Researcher: The target is small ribosomal subunit protein bS6, from unclassified Spirochaetota: MRPYELTVIFPTEEELYRPAKESVSATLKELGGEIVKEDELGERQLAYEIKDRMRGRYVLYVYKLPPEKVIAAEKVFKLETNILKYLFIRAED

The starting antibody Fv is: VH: DVQLQESGPGLVKPSQSLSLTCSVTGYSKDSFSLWNWIRQFPGNKLEWMGYIGKSGNTEYNPSLKNRVSITRDTSKNQFFLKLNSVTAEDTARYYCTRYLVGLDYWGQGTLVTVSA VL: DIVMTQSQKFMSTSVGDRVSITCKASQNVDSYLAWYQQKPGQSPKLLIYSASSRFTGVPDRFTGSGSGTDFTLTINNMKSEDLADYFCQQDYSFPDTFGAGTKLELK

Structure prediction before any mutation:
Amino acid sequence: MRPYELTVIFPTEEELYRPAKESVSATLKELGGEIVKEDELGERQLAYEIKDRMRGRYVLYVYKLPPEKVIAAEKVFKLETNILKYLFIRAED
Amino acid sequence: DVQLQESGPGLVKPSQSLSLTCSVTGYSKDSFSLWNWIRQFPGNKLEWMGYIGKSGNTEYNPSLKNRVSITRDTSKNQFFLKLNSVTAEDTARYYCTRYLVGLDYWGQGTLVTVSA
Amino acid sequence: DIVMTQSQKFMSTSVGDRVSITCKASQNVDSYLAWYQQKPGQSPKLLIYSASSRFTGVPDRFTGSGSGTDFTLTINNMKSEDLADYFCQQDYSFPDTFGAGTKLELK
């Protein structure tokens, strides 16, 4: 199974960031995902305002998950207040 | 494995509020599962009522015209339905469910009858 | 609201048959379509999610197909335990909505 990359942007406040970061990992695992690594890439200025914020904390998740489970993950991530933005990078088909 | 169980009064008088509890076991508290209320009317029609997410964020069916609220108590692994100003048309079997890949876990459902 | 239409309320069938249950969405739902089975006195059970993915423990005689607006649940080699109500549901756009159901009955 080919690893996927998921980039997530969180709020900068530690009390919002840390639980949301852990919840992304927990959600991927509950979907049957295998986490290869998590890289905290740090705080950065956003190219534009997202959910009333101009800065975010970036995390890269590298993981193995069946493609059909990505659809389920996208629905729940899209609805989450403490995820500013996410991007799944899937293997080329 | 996730288990859900509904509880609450089975009989409610018109114009009063319906209040139900869903008790949840066997789930990861850290995941972004959505916790839903679904009802099934006589004649088998299913209606999604709303959800509450991990952050306390909610979404409700507009058909309920702001009569519905969903809340939670994470310390007790419970979430709650309140439906105000009930009528006989609210008589249904009420289910609590979990969404992750779909509505993958359901409680047994509890019958609520709205009658004078 | 996205209306989900299951045009047949009842279907008569026999053990061993191939049965196809249809579901049509009033607008595009991509692959955000699930199928549920409900037997008398029981809660609905998830069969198919994301239009074509079988949920854990669902026999391979159940297959889901379609995307966009037209969806089908197919039961190959129908068994007596498959006699139930079947509901489609879109989870593309709130409010989530269900079809009215299709009941499988023995001839």

Where do they meet?

Modeller: Mainly on target helices spanning Ser23 to Leu31 and Glu68 to Leu79, plus the loop from Glu80 to Ile83. H: and L: mark the antibody's heavy and light chains, and unprefixed residues are the target's. Numbering is sequential along each chain. Every structure and outcome here is a computed prediction, untested by experiment.

Researcher: Each trial starts from the best design so far, the parent sequence. What does H:S55H do in CDR-H2?

Modeller: It scores below the parent sequence. The serine hydrogen-bonds to Glu80, while the histidine cannot be placed reliably, so the cause is uncertain.

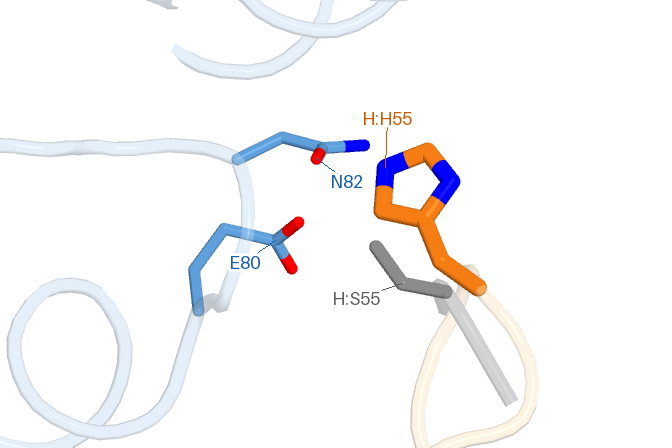
H:S55H near Glu80 and Asn82, with the old side chain gray, the new one orange and target residues blue. Each close-up shows one of several predicted models, with close polar atoms joined by dashes; the text follows the consensus of the predictions, so the two can differ.

Researcher: And H:D30Y, in CDR-H1?

Modeller: It scores about level, so aspartate stays. Both residues hydrogen-bond to Ser23 through their backbone, which may explain why the side chain matters little.

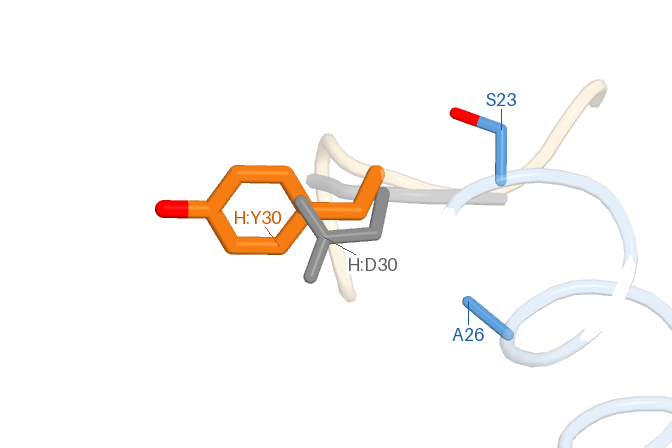
H:D30Y beside Ser23 and Ala26.

Researcher: What about H:S33P in the same loop?

Modeller: That scores below the parent sequence. Serine grazes Glu30, proline grazes Val76, and H:Leu34 gains contact with Leu79. These contacts don't explain the drop, though proline may constrain the loop unfavorably.

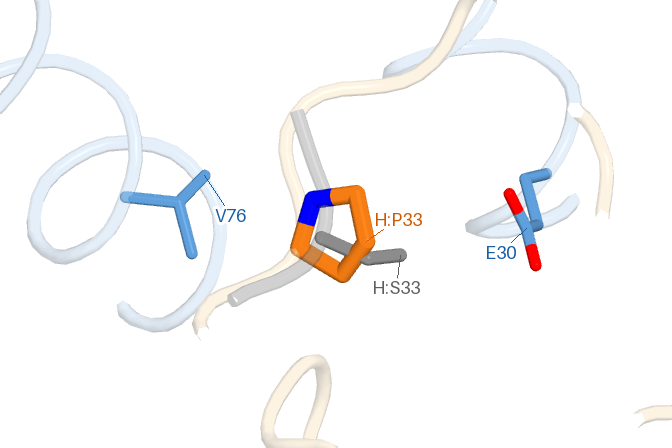
H:S33P with Glu30 and Val76.

Researcher: How does H:D30E fare?

Modeller: About the same, and it is not kept. The backbone bond to Ser23 persists. The longer glutamate brings its negative charge near Glu22, with no evident net cost.

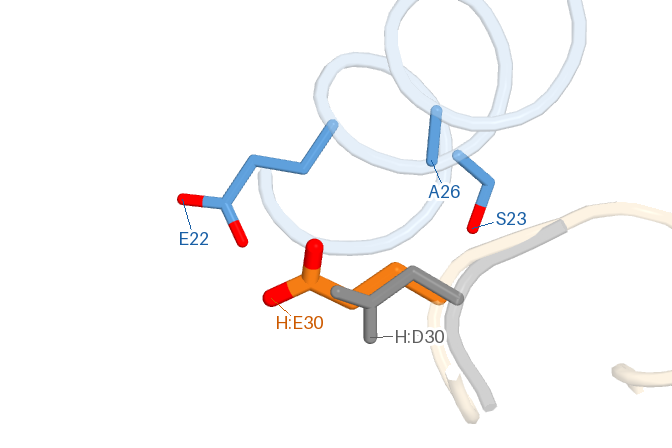
H:D30E with Glu22, Ser23 and Ala26.

Researcher: And H:S28N, also in CDR-H1?

Modeller: It scores above the parent sequence and is carried forward. Serine and asparagine both merely brush Ala26 and Glu30, so the contacts leave this gain unexplained.

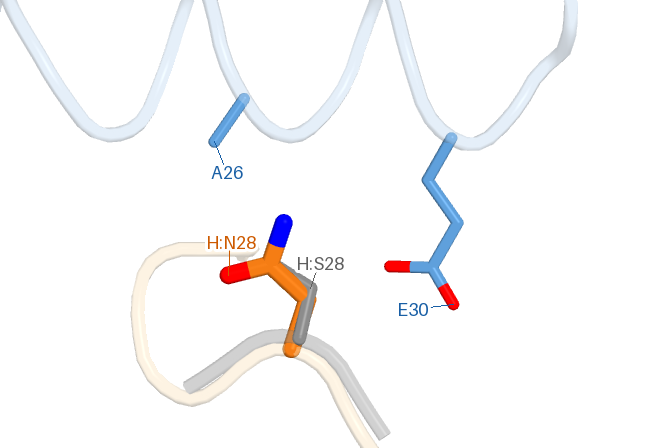
H:S28N beside Ala26 and Glu30.

Researcher: What comes of H:N57R in CDR-H2?

Modeller: Roughly a tie, so asparagine remains. Either residue hydrogen-bonds to the Leu79 backbone. Elsewhere, the bonds from H:Ser31 to Glu30 and H:Ser55 to Glu80 disappear, as does H:Val101's contact with Lys69, without an overall penalty.

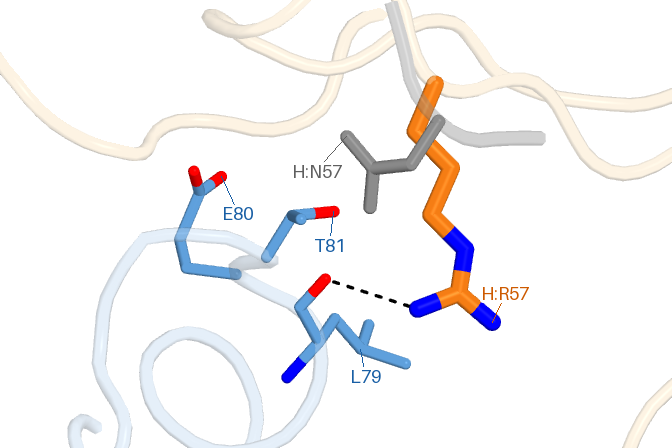
H:N57R with Leu79, Glu80 and Thr81.

Researcher: Back in CDR-H1, what about H:F32Y?

Modeller: It scores level and is set aside. Phenylalanine nestles among Ser23, Val24, Val76, Phe77, Glu80 and Ile83, its backbone hydrogen-bonded to Thr27. Tyrosine keeps all this and adds a hydrogen bond to the Ala20 backbone. H:Ser31 gains one to the Ala26 backbone, while H:Leu34 leaves Val76. The extra bonds bring no net benefit.

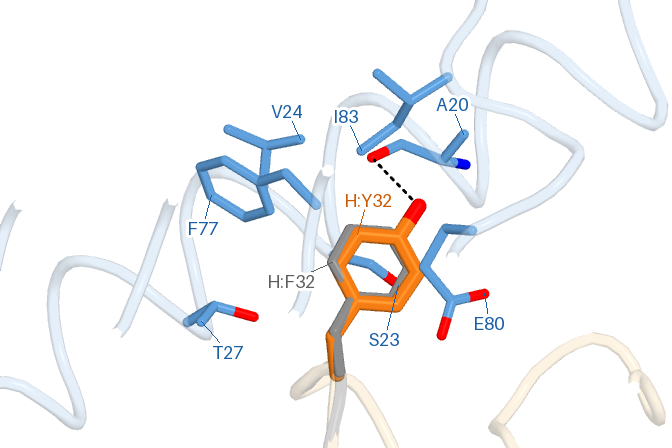
H:F32Y among Ala20, Ser23, Val24, Thr27, Phe77, Glu80 and Ile83.

Researcher: And H:F32Q?

Modeller: This replacement scores below the parent sequence. Glutamine keeps much of the packing and hydrogen-bonds to Ser23 and Glu80, but loses Val24 and Ile83. A polar amide probably suits this largely hydrophobic pocket poorly.

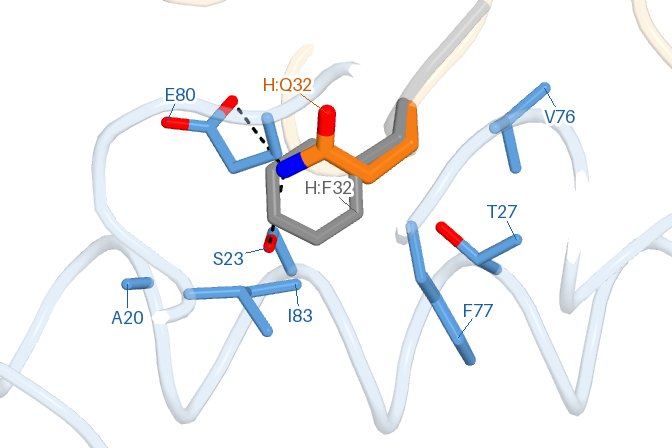
H:F32Q among Ser23, Thr27, Val76, Phe77, Glu80 and Ile83.

Researcher: What does H:S55P do?

Modeller: Proline scores below serine. It rests against Glu80 but cannot donate serine's hydrogen bond. Taken with histidine, this suggests that a small, polar residue fits best here.

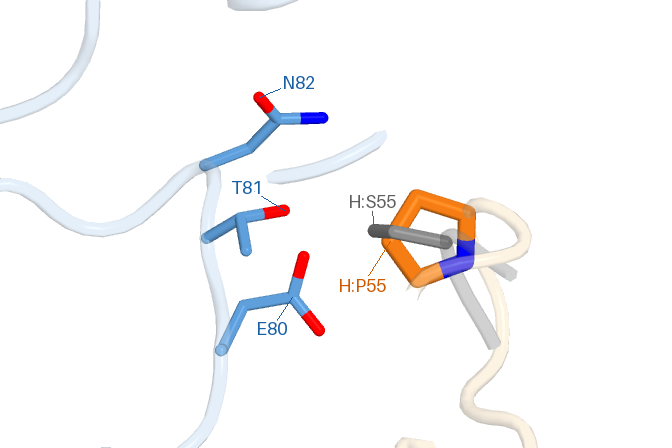
H:S55P with Glu80, Thr81 and Asn82.

Researcher: How about H:F32K?

Modeller: It scores far below the parent sequence. Where phenylalanine fills the pocket between the helices, lysine has no dependable modelled position. The cost of burying a charge is a plausible reason.

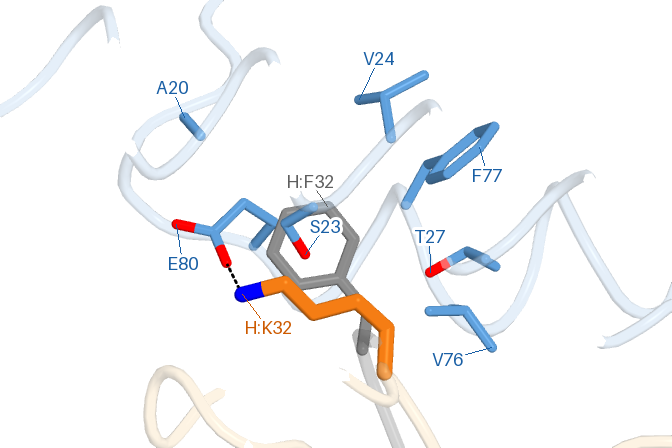
H:F32K with Ser23, Val24, Thr27, Val76, Phe77 and Glu80.

Researcher: In CDR-H3, what happens with H:V101Y?

Modeller: The design scores below the parent sequence. Valine lies against Lys69 and Ala72. Tyrosine contacts Leu31 and Lys69, hydrogen-bonds to the Glu30 backbone, and bonds to Lys75 through its own backbone. However, the Ala72 contact goes and L:Tyr49 leaves Glu68, so the ring may be too bulky.

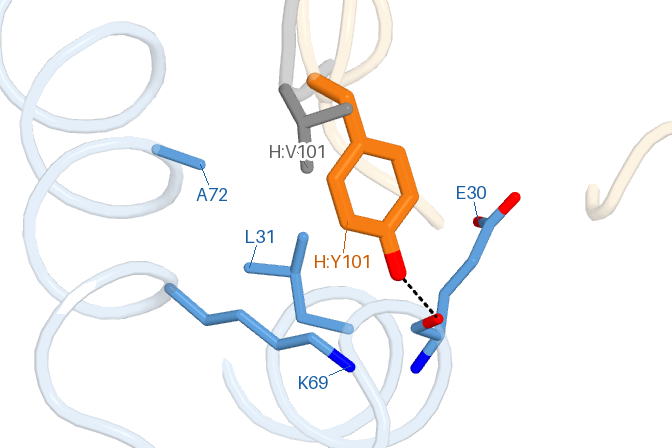
H:V101Y among Glu30, Leu31, Lys69 and Ala72.

Researcher: And H:Y51I in CDR-H2?

Modeller: Isoleucine scores below tyrosine. Both touch Leu79, but the surroundings shift: H:Leu34 gains Leu79 while L:Phe94 loses it, H:Lys54 leaves Ser23, and the backbones of H:Lys54 and H:Ser55 bond to Glu80. The aromatic ring may support a better arrangement around Leu79.

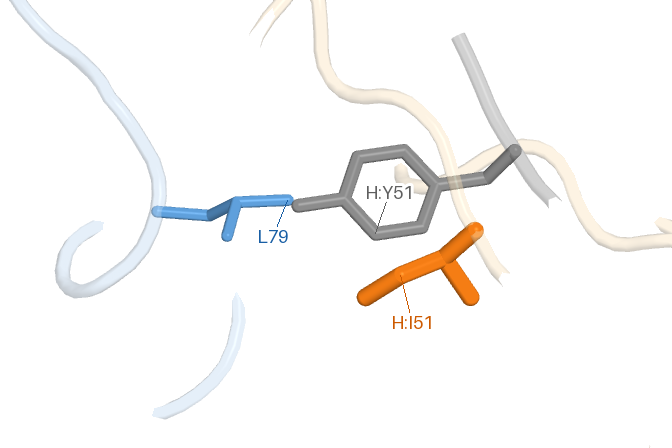
H:Y51I beside Leu79.

Researcher: What about H:S31V in CDR-H1?

Modeller: Valine scores above serine and joins H:S28N in the parent sequence. It retains contact with Ala26 and Thr27 and trades the hydrogen bond to Glu30 for packing against it, while H:Leu34 loses Val76. Covering this helix face with a nonpolar group seems worth more than that bond.

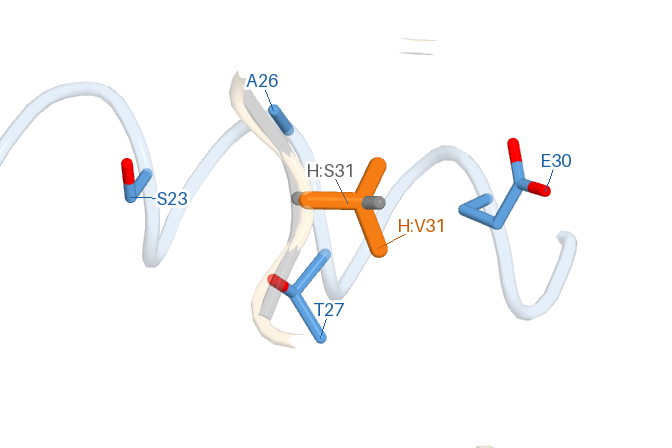
H:S31V with Ser23, Ala26, Thr27 and Glu30.

Researcher: How does H:F32L fare?

Modeller: It scores above the parent sequence and is kept. Leucine retains Ser23, Val76, Phe77, Glu80 and the backbone bond to Thr27, but gives up packing against Ala20, Val24, Thr27 and Ile83. L:Tyr32 also loses Ile71, and L:Tyr49 and L:Ser53 lose Glu68. Lost contacts don't explain a gain; perhaps the smaller hydrophobic side chain fits with less strain.

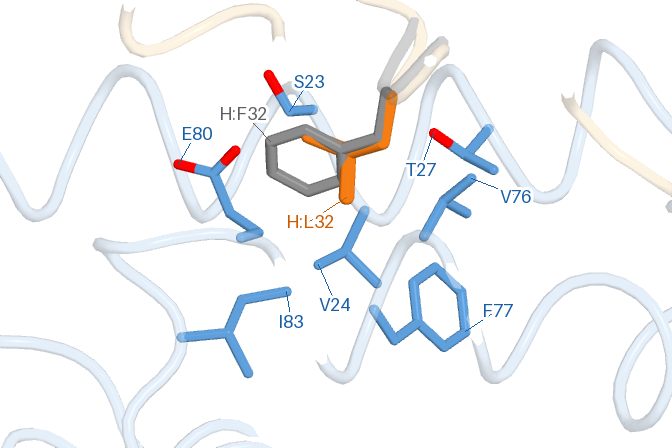
H:F32L among Ser23, Val24, Thr27, Val76, Phe77, Glu80 and Ile83.

Researcher: And H:V101T?

Modeller: Little changes, so valine stays. Valine sits against Ala72, whereas the similarly sized threonine only skims Leu31, Lys69 and Ala72. H:Lys54 loses a hydrogen bond to Ser23, but L:Tyr32 gains one to Glu74, and L:Tyr49 and L:Ser53 regain Glu68. These shifts may cancel.

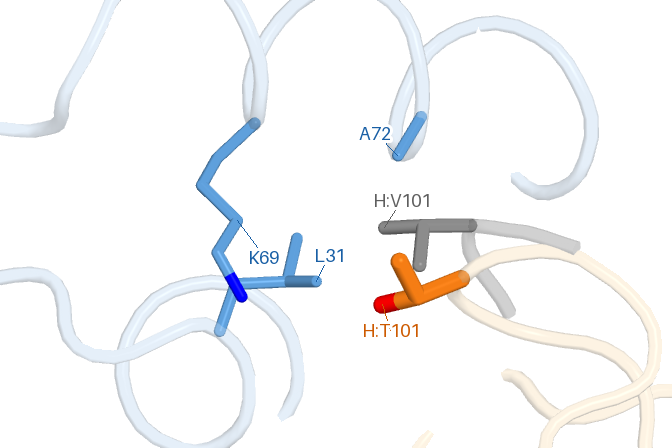
H:V101T with Leu31, Lys69 and Ala72.

Researcher: What does H:R98K do in CDR-H3?

Modeller: It scores on a par with the parent sequence, which keeps arginine. The salt bridge to Glu30 vanishes and lysine finds no lasting partner on the target, while L:Tyr32 regains Ile71 and L:Ser53 regains Glu68. The bridge may be dispensable, or those contacts may compensate.

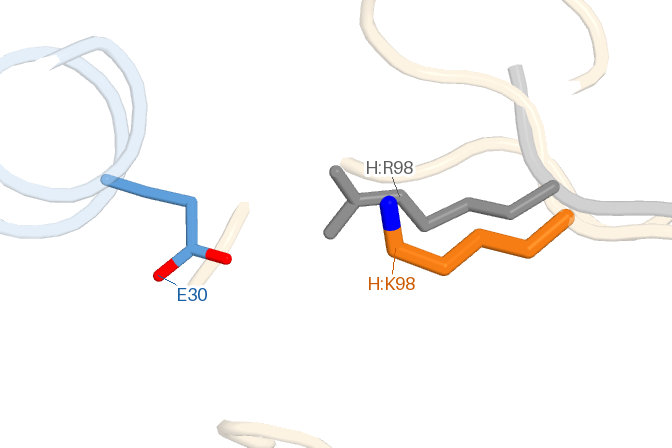
H:R98K beside Glu30.

Researcher: Which design is best overall?

Modeller: H:S28N+H:S31V+H:F32L, which scores far above the start and has a confidently predicted interface: VH: DVQLQESGPGLVKPSQSLSLTCSVTGYNKDVLSLWNWIRQFPGNKLEWMGYIGKSGNTEYNPSLKNRVSITRDTSKNQFFLKLNSVTAEDTARYYCTRYLVGLDYWGQGTLVTVSA VL: DIVMTQSQKFMSTSVGDRVSITCKASQNVDSYLAWYQQKPGQSPKLLIYSASSRFTGVPDRFTGSGSGTDFTLTINNMKSEDLADYFCQQDYSFPDTFGAGTKLELK

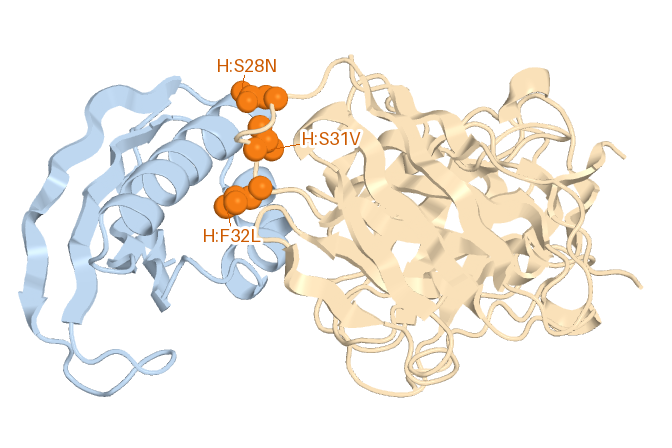
The final complex, with the target pale blue, the binder pale orange and the side chains of H:S28N+H:S31V+H:F32L as orange spheres.

Researcher: What does this target want from a binder?

Modeller: The predictions favor compact hydrophobic side chains in CDR-H1: H:Val31 against Ala26, Thr27 and Glu30, and H:Leu32 in the pocket by Val76 and Phe77. They also prefer H:Asn28, for unclear reasons.

Around these, they favor aromatic H:Tyr51 on Leu79, small, polar H:Ser55 at Glu80, and a valine-sized residue at H:101 near Ala72. H:Tyr99, H:Leu100 and L:Phe94 supply further packing, and L:Asp96 pairs with Lys75, though no trial varies them. Positions H:30, H:57 and H:98 tolerate the replacements tried.

The predictions argue against glutamine and especially lysine at H:32, proline at H:33 or H:55, histidine at H:55, isoleucine at H:51 and tyrosine at H:101. At this site, side-chain fit appears to matter more than added hydrogen bonds.